Side-chain requirements of a nanobody directed at a DUF5615 protein

The starting design was a nanobody of 118 residues, modelled against a DUF5615 domain-containing protein from Acidobacteriota. It lay against the target with a face made of framework residues, flanked by CDR2 and CDR3. All structures and effects on binding described here were predicted by computation, and none was measured in an experiment.

Target sequence: MRVFLDACIDPRVSEAFSDHEVRTAVELGWQRLKDNALVALLQDQFDVLVTADQGFEHQQNLKTLRFGLLILHVQRNKVEFYRPLFGQMQAAVAQVKPGEVIHIYGTSGAPGIMRRA

Starting nanobody: QVQLQESGGGLVQAGGSLRLSCAASGTTLSINTPGWYRQAPGKEREFVATILSSGEIYYADSVKGRFTISRDNAKNTVYLQMNSLKPEDTAVYYCAVLDSRRPGKMYWGQGTQVTVSS

The predicted pose of the binder on its target:
Amino acid sequence: MRVFLDACIDPRVSEAFSDHEVRTAVELGWQRLKDNALVALLQDQFDVLVTADQGFEHQQNLKTLRFGLLILHVQRNKVEFYRPLFGQMQAAVAQVKPGEVIHIYGTSGAPGIMRRA
Amino acid sequence: QVQLQESGGGLVQAGGSLRLSCAASGTTLSINTPGWYRQAPGKEREFVATILSSGEIYYADSVKGRFTISRDNAKNTVYLQMNSLKPEDTAVYYCAVLDSRRPGKMYWGQGTQVTVSS
Repeated sequence: MRVFLDACIDPRVSEAFSDHEVRTAVELGWQRLKDNALVALLQDQFDVLVTADQGFEHQQNLKTLRFGLLILHVQRNKVEFYRPLFGQMQAAVAQVKPGEVIHIYGTSGAPGIMRRA
Repeated sequence: QVQLQESGGGLVQAGGSLRLSCAASGTTLSINTPGWYRQAPGKEREFVATILSSGEIYYADSVKGRFTISRDNAKNTVYLQMNSLKPEDTAVYYCAVLDSRRPGKMYWGQGTQVTVSS
């Protein structure tokens, strides 16, 4: 899978996806792109967008996306808060489909909860 | 083997203009996603402009209205016309392309220095 880590995610989260091709927003110079430009550049180039930005889910045309969306919910943007979720992140990346949204919650006390939009 | 060669950088006074060129070989720019990026000393590399294969164009807010990206498909070359230059535009400018044959693969040029003096 070709995985894109949004700028709002600690880049060390790439450790969860060692079996995938991972790119970060900073690596590509995309850290300040508006959402419409980011979506246009991701189409056909990546399979999954990993972000903590819940606003992304509220786009009306999720069904037009050719990549899946993984939204992470953690208390702080530090890799230590993501590491307990790495197994769930790996499972989500393997199953998320284009236009689909999967949520992973680190603060709910119920690891492994994934929710489709 | 993808190669990108930038030209057109240099020293210019504030308010001036420069035109950057990026000639490509080993890839066809018209079916890929070429763009311009820049890196000032002590800063992260940042997006400047791109032109998609569809013809859609996107600019960073900091350059919108002053810079124009264009493409000459016959010459396999992408351009950046930079007008109304400001000292904060001082950076190394890189041409880059997302190659559709290798999705997620970005190829980078060596960079050309642009220096805007006050």

Residues are numbered sequentially along each chain, not by an antibody scheme. Framework Y37 rested on target G29 and W30 and hydrogen-bonded to W30, while binder R45 and F47 formed backbone hydrogen bonds with target Q31 and G29. F47 also touched target L33, and binder E46 and D61 formed salt bridges with target R32 and K34. In CDR2, L52 met the target helix at A40, and Y58 met it at A37 and A40. In CDR3, L98 lay against target W30 and Q45, P103 against R2 and Q45, and M106 against L28, while G104 made a backbone hydrogen bond to target R23. Each variant was made from the best design so far, called the working design, and compared with it.

The first variant combined S to A at position 100 with M to R at position 106, and was predicted to be deleterious. In CDR3, A100 gained a backbone hydrogen bond to target R2, but R106 only grazed target L28 and W30, where methionine had packed against L28. The nanobody shifted, gaining contacts with target D44 and losing framework hydrogen bonds to G29, W30 and Q31. That exchange may explain the result, although neither edit was tested alone.

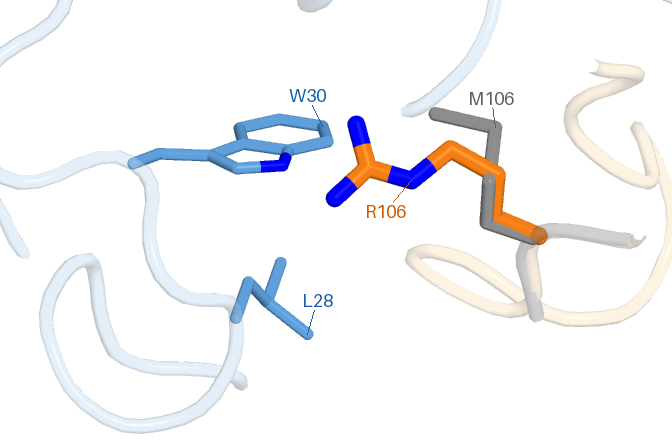
M to R at position 106 near target L28 and W30, with the old binder laid onto the new pose, the old side chain gray, the new one orange and target residues blue. These views use one predicted model apiece and draw its polar contacts as dashes; the text goes by what most predictions agree on, which may be fewer bonds.

Changing Y to W at position 58 together with S to T at position 100 was predicted to be damaging. Tryptophan kept the CDR2 contacts with target A37 and A40 and reached N36 as well, while threonine, like serine, only brushed target Q45. These contacts did not explain the decline.

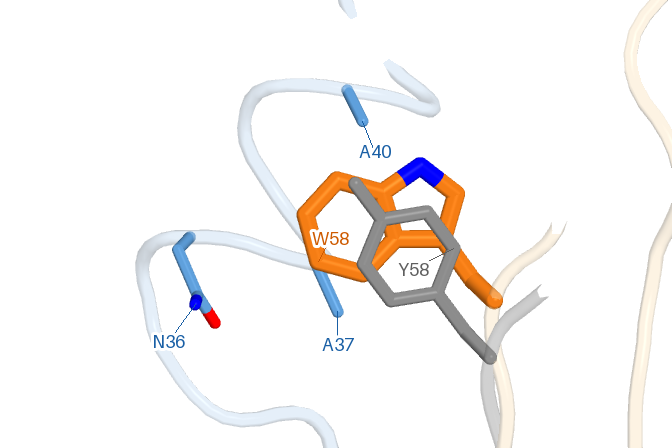
Y to W at position 58, beside target N36, A37 and A40.

The single edit L to I at position 98 was predicted to be deleterious. Both side chains lay against target W30 and Q45. Isoleucine branches closer to the backbone, so it may have fitted this CDR3 site less comfortably despite keeping the same partners.

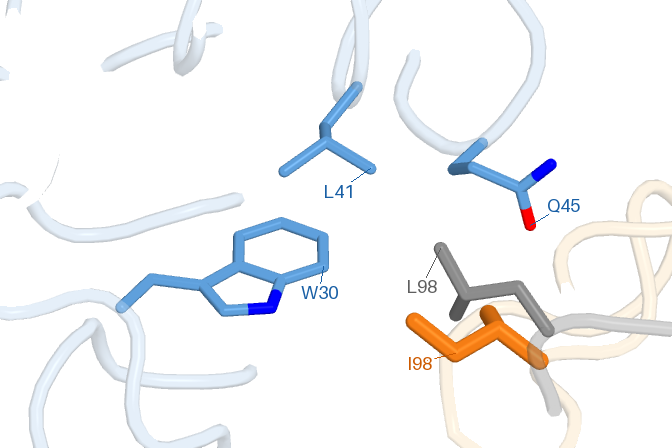
L to I at position 98, with target W30, L41 and Q45.

For G to E at position 104, the predicted effect was severely damaging. Glycine had made a backbone hydrogen bond to target R23, whereas the variant could not be placed reliably on the target. Glycine takes little room and allows unusual backbone angles, and CDR3 may have depended on either property here.

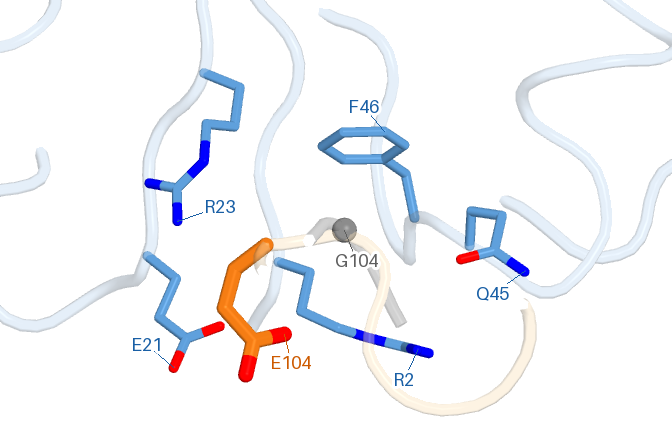
G to E at position 104, laid onto the earlier pose near target R2, E21, R23, Q45 and F46.

A CDR2 variant, L to V at position 52 with Y to M at position 58, was predicted to be strongly deleterious. The original residues had covered target A37 and A40, and without them no dependable binding arrangement emerged. A shorter side chain and the loss of a flat ring plausibly left the helix poorly covered.

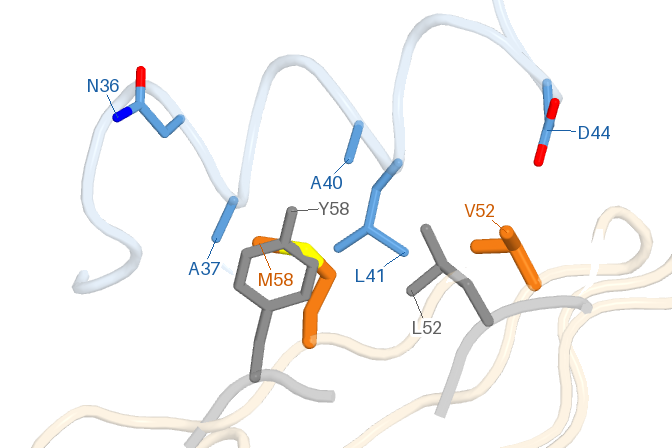
Y to M at position 58 and L to V at position 52, with target N36, A37, A40, L41 and D44.

Pairing R to E at position 101 with M to Q at position 106 was predicted to be beneficial. Glutamine preserved the packing on target L28 and added a hydrogen bond to its backbone, a role well suited to an amide. Position 101 had no stable target contact before or after, and binder Y58 now reached target N36. The new bond was a plausible cause, but a contribution from the charge reversal could not be excluded. Both CDR3 edits entered the working design.

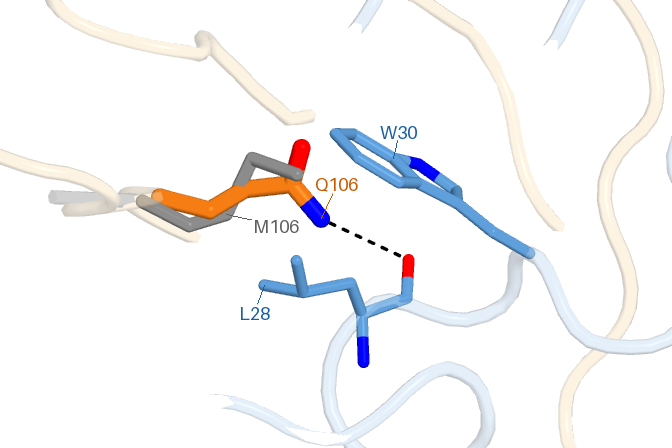
M to Q at position 106, beside target L28 and W30.

The next variant carried Y to D at position 58 and L to V at position 98, and was predicted to be highly damaging. Tyrosine had covered target N36, A37 and A40, and leucine had met W30 and Q45, but the variant had no convincing placement. A small charged group is a poor partner for alanines, and valine reaches less far than leucine, so either edit could have contributed.

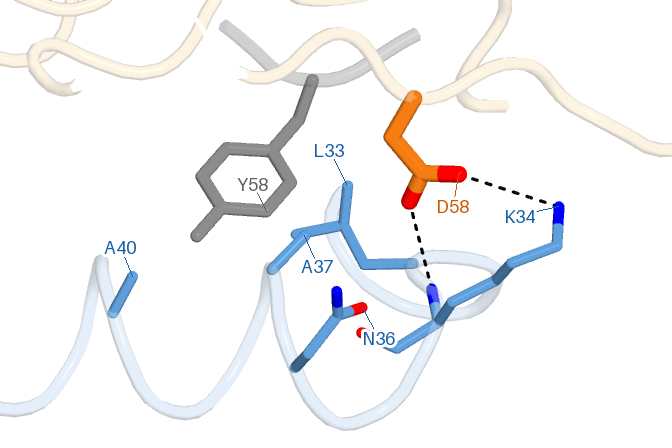
Y to D at position 58, with target L33, K34, N36, A37 and A40.

In CDR1, T to K at position 28 was predicted to be advantageous. Neither residue made lasting contact with the target, so the interface offered no direct explanation. The lysine was carried forward.

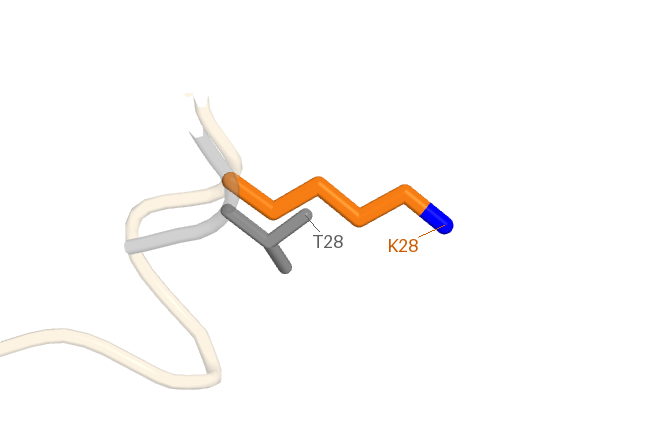
T to K at position 28, with no target residue close enough to be drawn.

On its own, Y to V at position 58 was predicted to be severely deleterious. Valine touched target A37 but no longer reached N36 or A40. Binder T33 gained a hydrogen bond to target Q45 and binder F47 gained packing on W30 and L41, while D99, P103 and G104 of CDR3 lost contacts that the working design made with Q45. The ring thus appeared both to cover the helix and to help seat the rest of the nanobody.

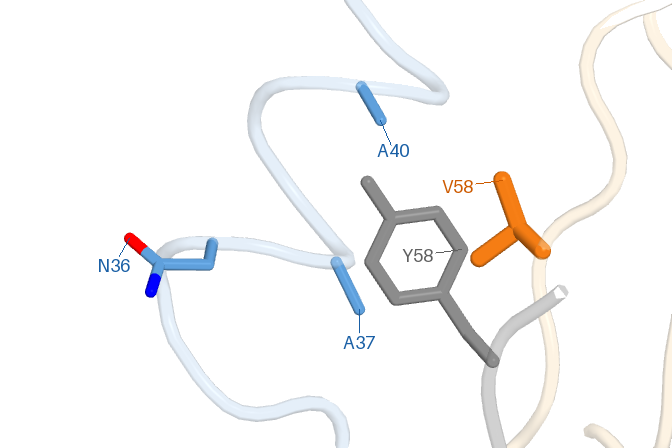
Y to V at position 58, beside target N36, A37 and A40.

Together, L to T at position 52 and P to R at position 103 were predicted to be strongly damaging. Leucine had rested on target A40 and proline on R2 and Q45, and the variant yielded no reliable complex. Threonine offers less nonpolar surface, while arginine would loosen the loop and bring positive charge near target R2. These possible causes could not be separated.

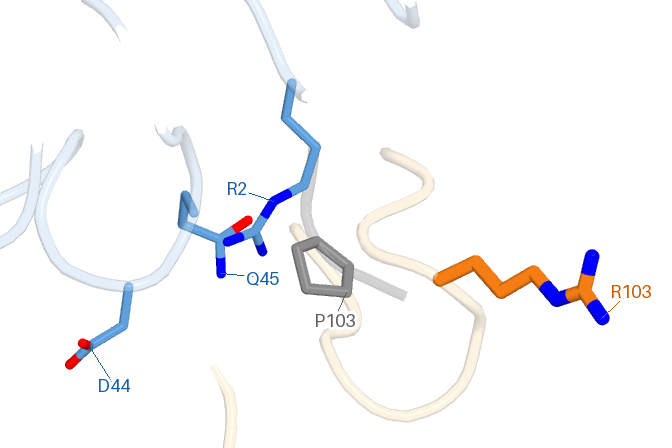
P to R at position 103, laid onto the earlier pose near target R2, D44 and Q45.

The combination of Y to F at position 58 and K to T at position 105 was predicted to be beneficial. Phenylalanine retained the packing on target N36, A37 and A40, suggesting that the tyrosine hydroxyl was dispensable. In CDR3, threonine lightly touched target R23 and Q45, where lysine had made no persistent contact. Neither edit could be credited alone, and both joined the working design.

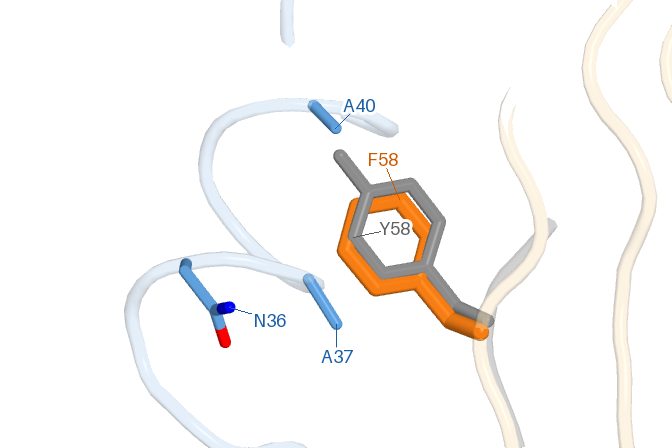
Y to F at position 58, beside target N36, A37 and A40.

A variant with T to K at position 33 and T to R at position 105 was predicted to be highly deleterious. T33 in CDR1 had only skimmed target L41, as T105 had R23 and Q45, yet the variant could not be positioned with confidence. A long, charged side chain may have been hard to accommodate at one or both sites.

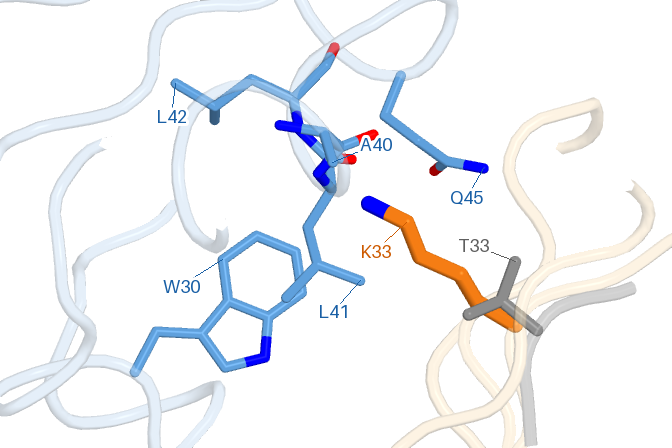
T to K at position 33, laid onto the earlier pose near target W30, A40, L41, L42 and Q45.

The edit P to Y at position 103 was predicted to be severely damaging. Tyrosine kept the contacts with target R2 and Q45 and added D44, but binder Q106 lost its packing on target L28. Proline's constrained backbone may have mattered more to the shape of CDR3 than the extra contact did to the interface.

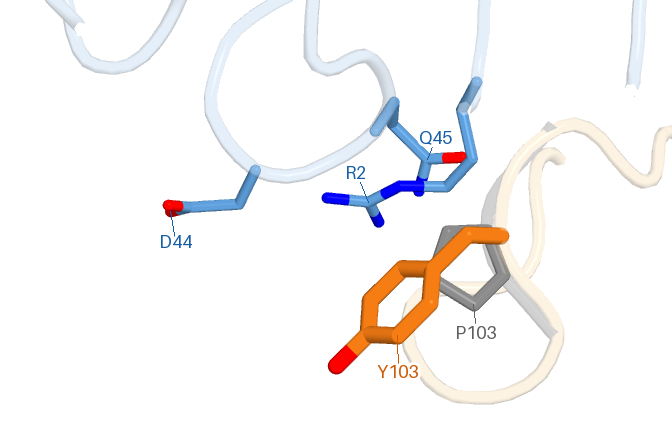
P to Y at position 103, with target R2, D44 and Q45.

When G to Q at position 104 accompanied T to R at position 105, the predicted effect was strongly deleterious. Neither new residue held a contact with the target. The backbone hydrogen bonds from position 104 to target R23 and Q45 disappeared, as did that from binder D99 to Q45, consistent with this stretch of CDR3 coming loose.

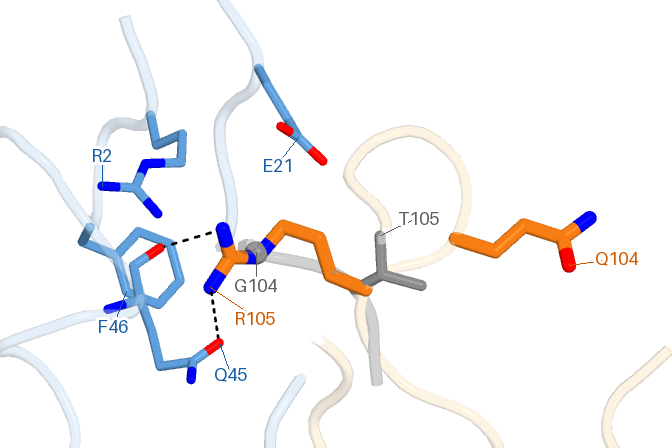
G to Q at position 104 and T to R at position 105 near target R2, E21, Q45 and F46, with the old binder laid onto the new pose.

Introducing L to Y at position 52 with G to A at position 104 was predicted to be highly damaging. Leucine had met target A40 and glycine had bonded to R23 and Q45, but no trustworthy placement was found for the variant. Added bulk at either site could have been responsible.

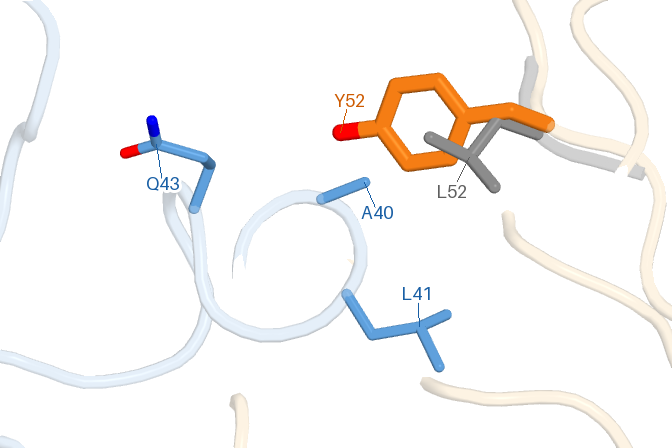
L to Y at position 52, laid onto the earlier pose near target A40, L41 and Q43.

The CDR3 edits D to Y at position 99 and G to S at position 104 were predicted to be severely deleterious. S104 made backbone hydrogen bonds to target E21 and R23, but positions 99 and 104 lost their bonds to target Q45, and binder P103 lost its packing there. The new bond apparently did not compensate for releasing Q45.

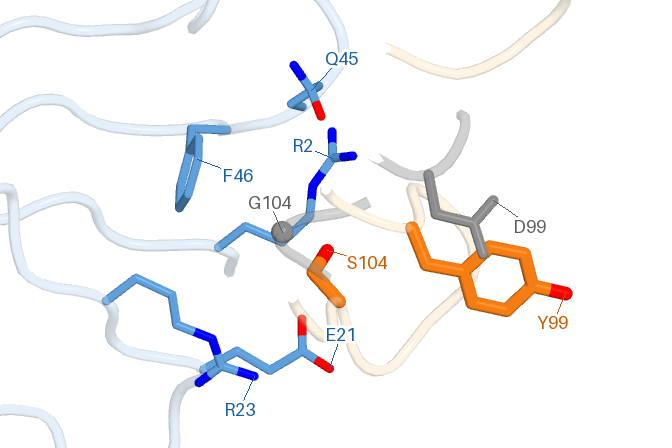
G to S at position 104 and D to Y at position 99, with target R2, E21, R23, Q45 and F46.

The best design overall carried T to K at position 28, Y to F at 58, R to E at 101, K to T at 105 and M to Q at 106. Relative to the start, this set was predicted to be strongly advantageous, and the interface was modelled with confidence.

Final nanobody: QVQLQESGGGLVQAGGSLRLSCAASGTKLSINTPGWYRQAPGKEREFVATILSSGEIFYADSVKGRFTISRDNAKNTVYLQMNSLKPEDTAVYYCAVLDSERPGTQYWGQGTQVTVSS

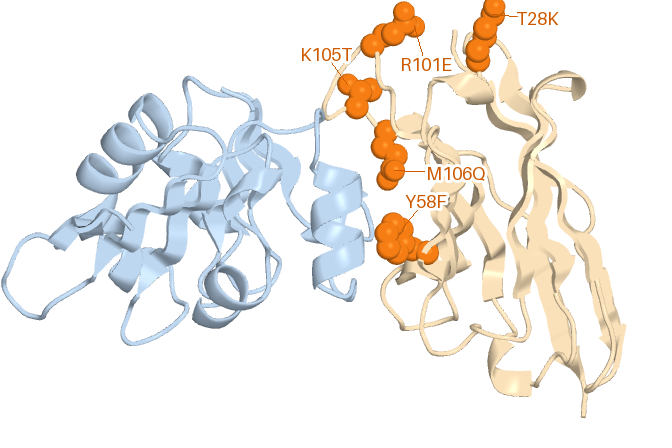
The final complex, with the target pale blue, the binder pale orange and side chains that differ from the start as orange spheres.

The predictions favored a binder whose framework held the target's loop, with Y37 on G29 and W30, R45 bonded to Q31, F47 on L33 and D61 paired with K34, although these positions were never edited. Against the helix at target N36, A37 and A40, they favored a phenylalanine or tyrosine ring at position 58, alongside leucine at 52. In CDR3 they favored leucine at 98, proline at 103 and glycine at 104, which gathered around target Q45 together with D99, and glutamine at 106, which shared target L28 with framework W108. The clearest changes to avoid, each tested alone, were valine at 58, isoleucine at 98, tyrosine at 103 and glutamate at 104. Paired edits also cautioned against any other replacement tried at 52 or 104, and against lysine at 33 or arginine at 105 or 106. Added contacts were not enough to improve predicted binding when they came at the expense of the existing hold on the target's loop, L28 or Q45.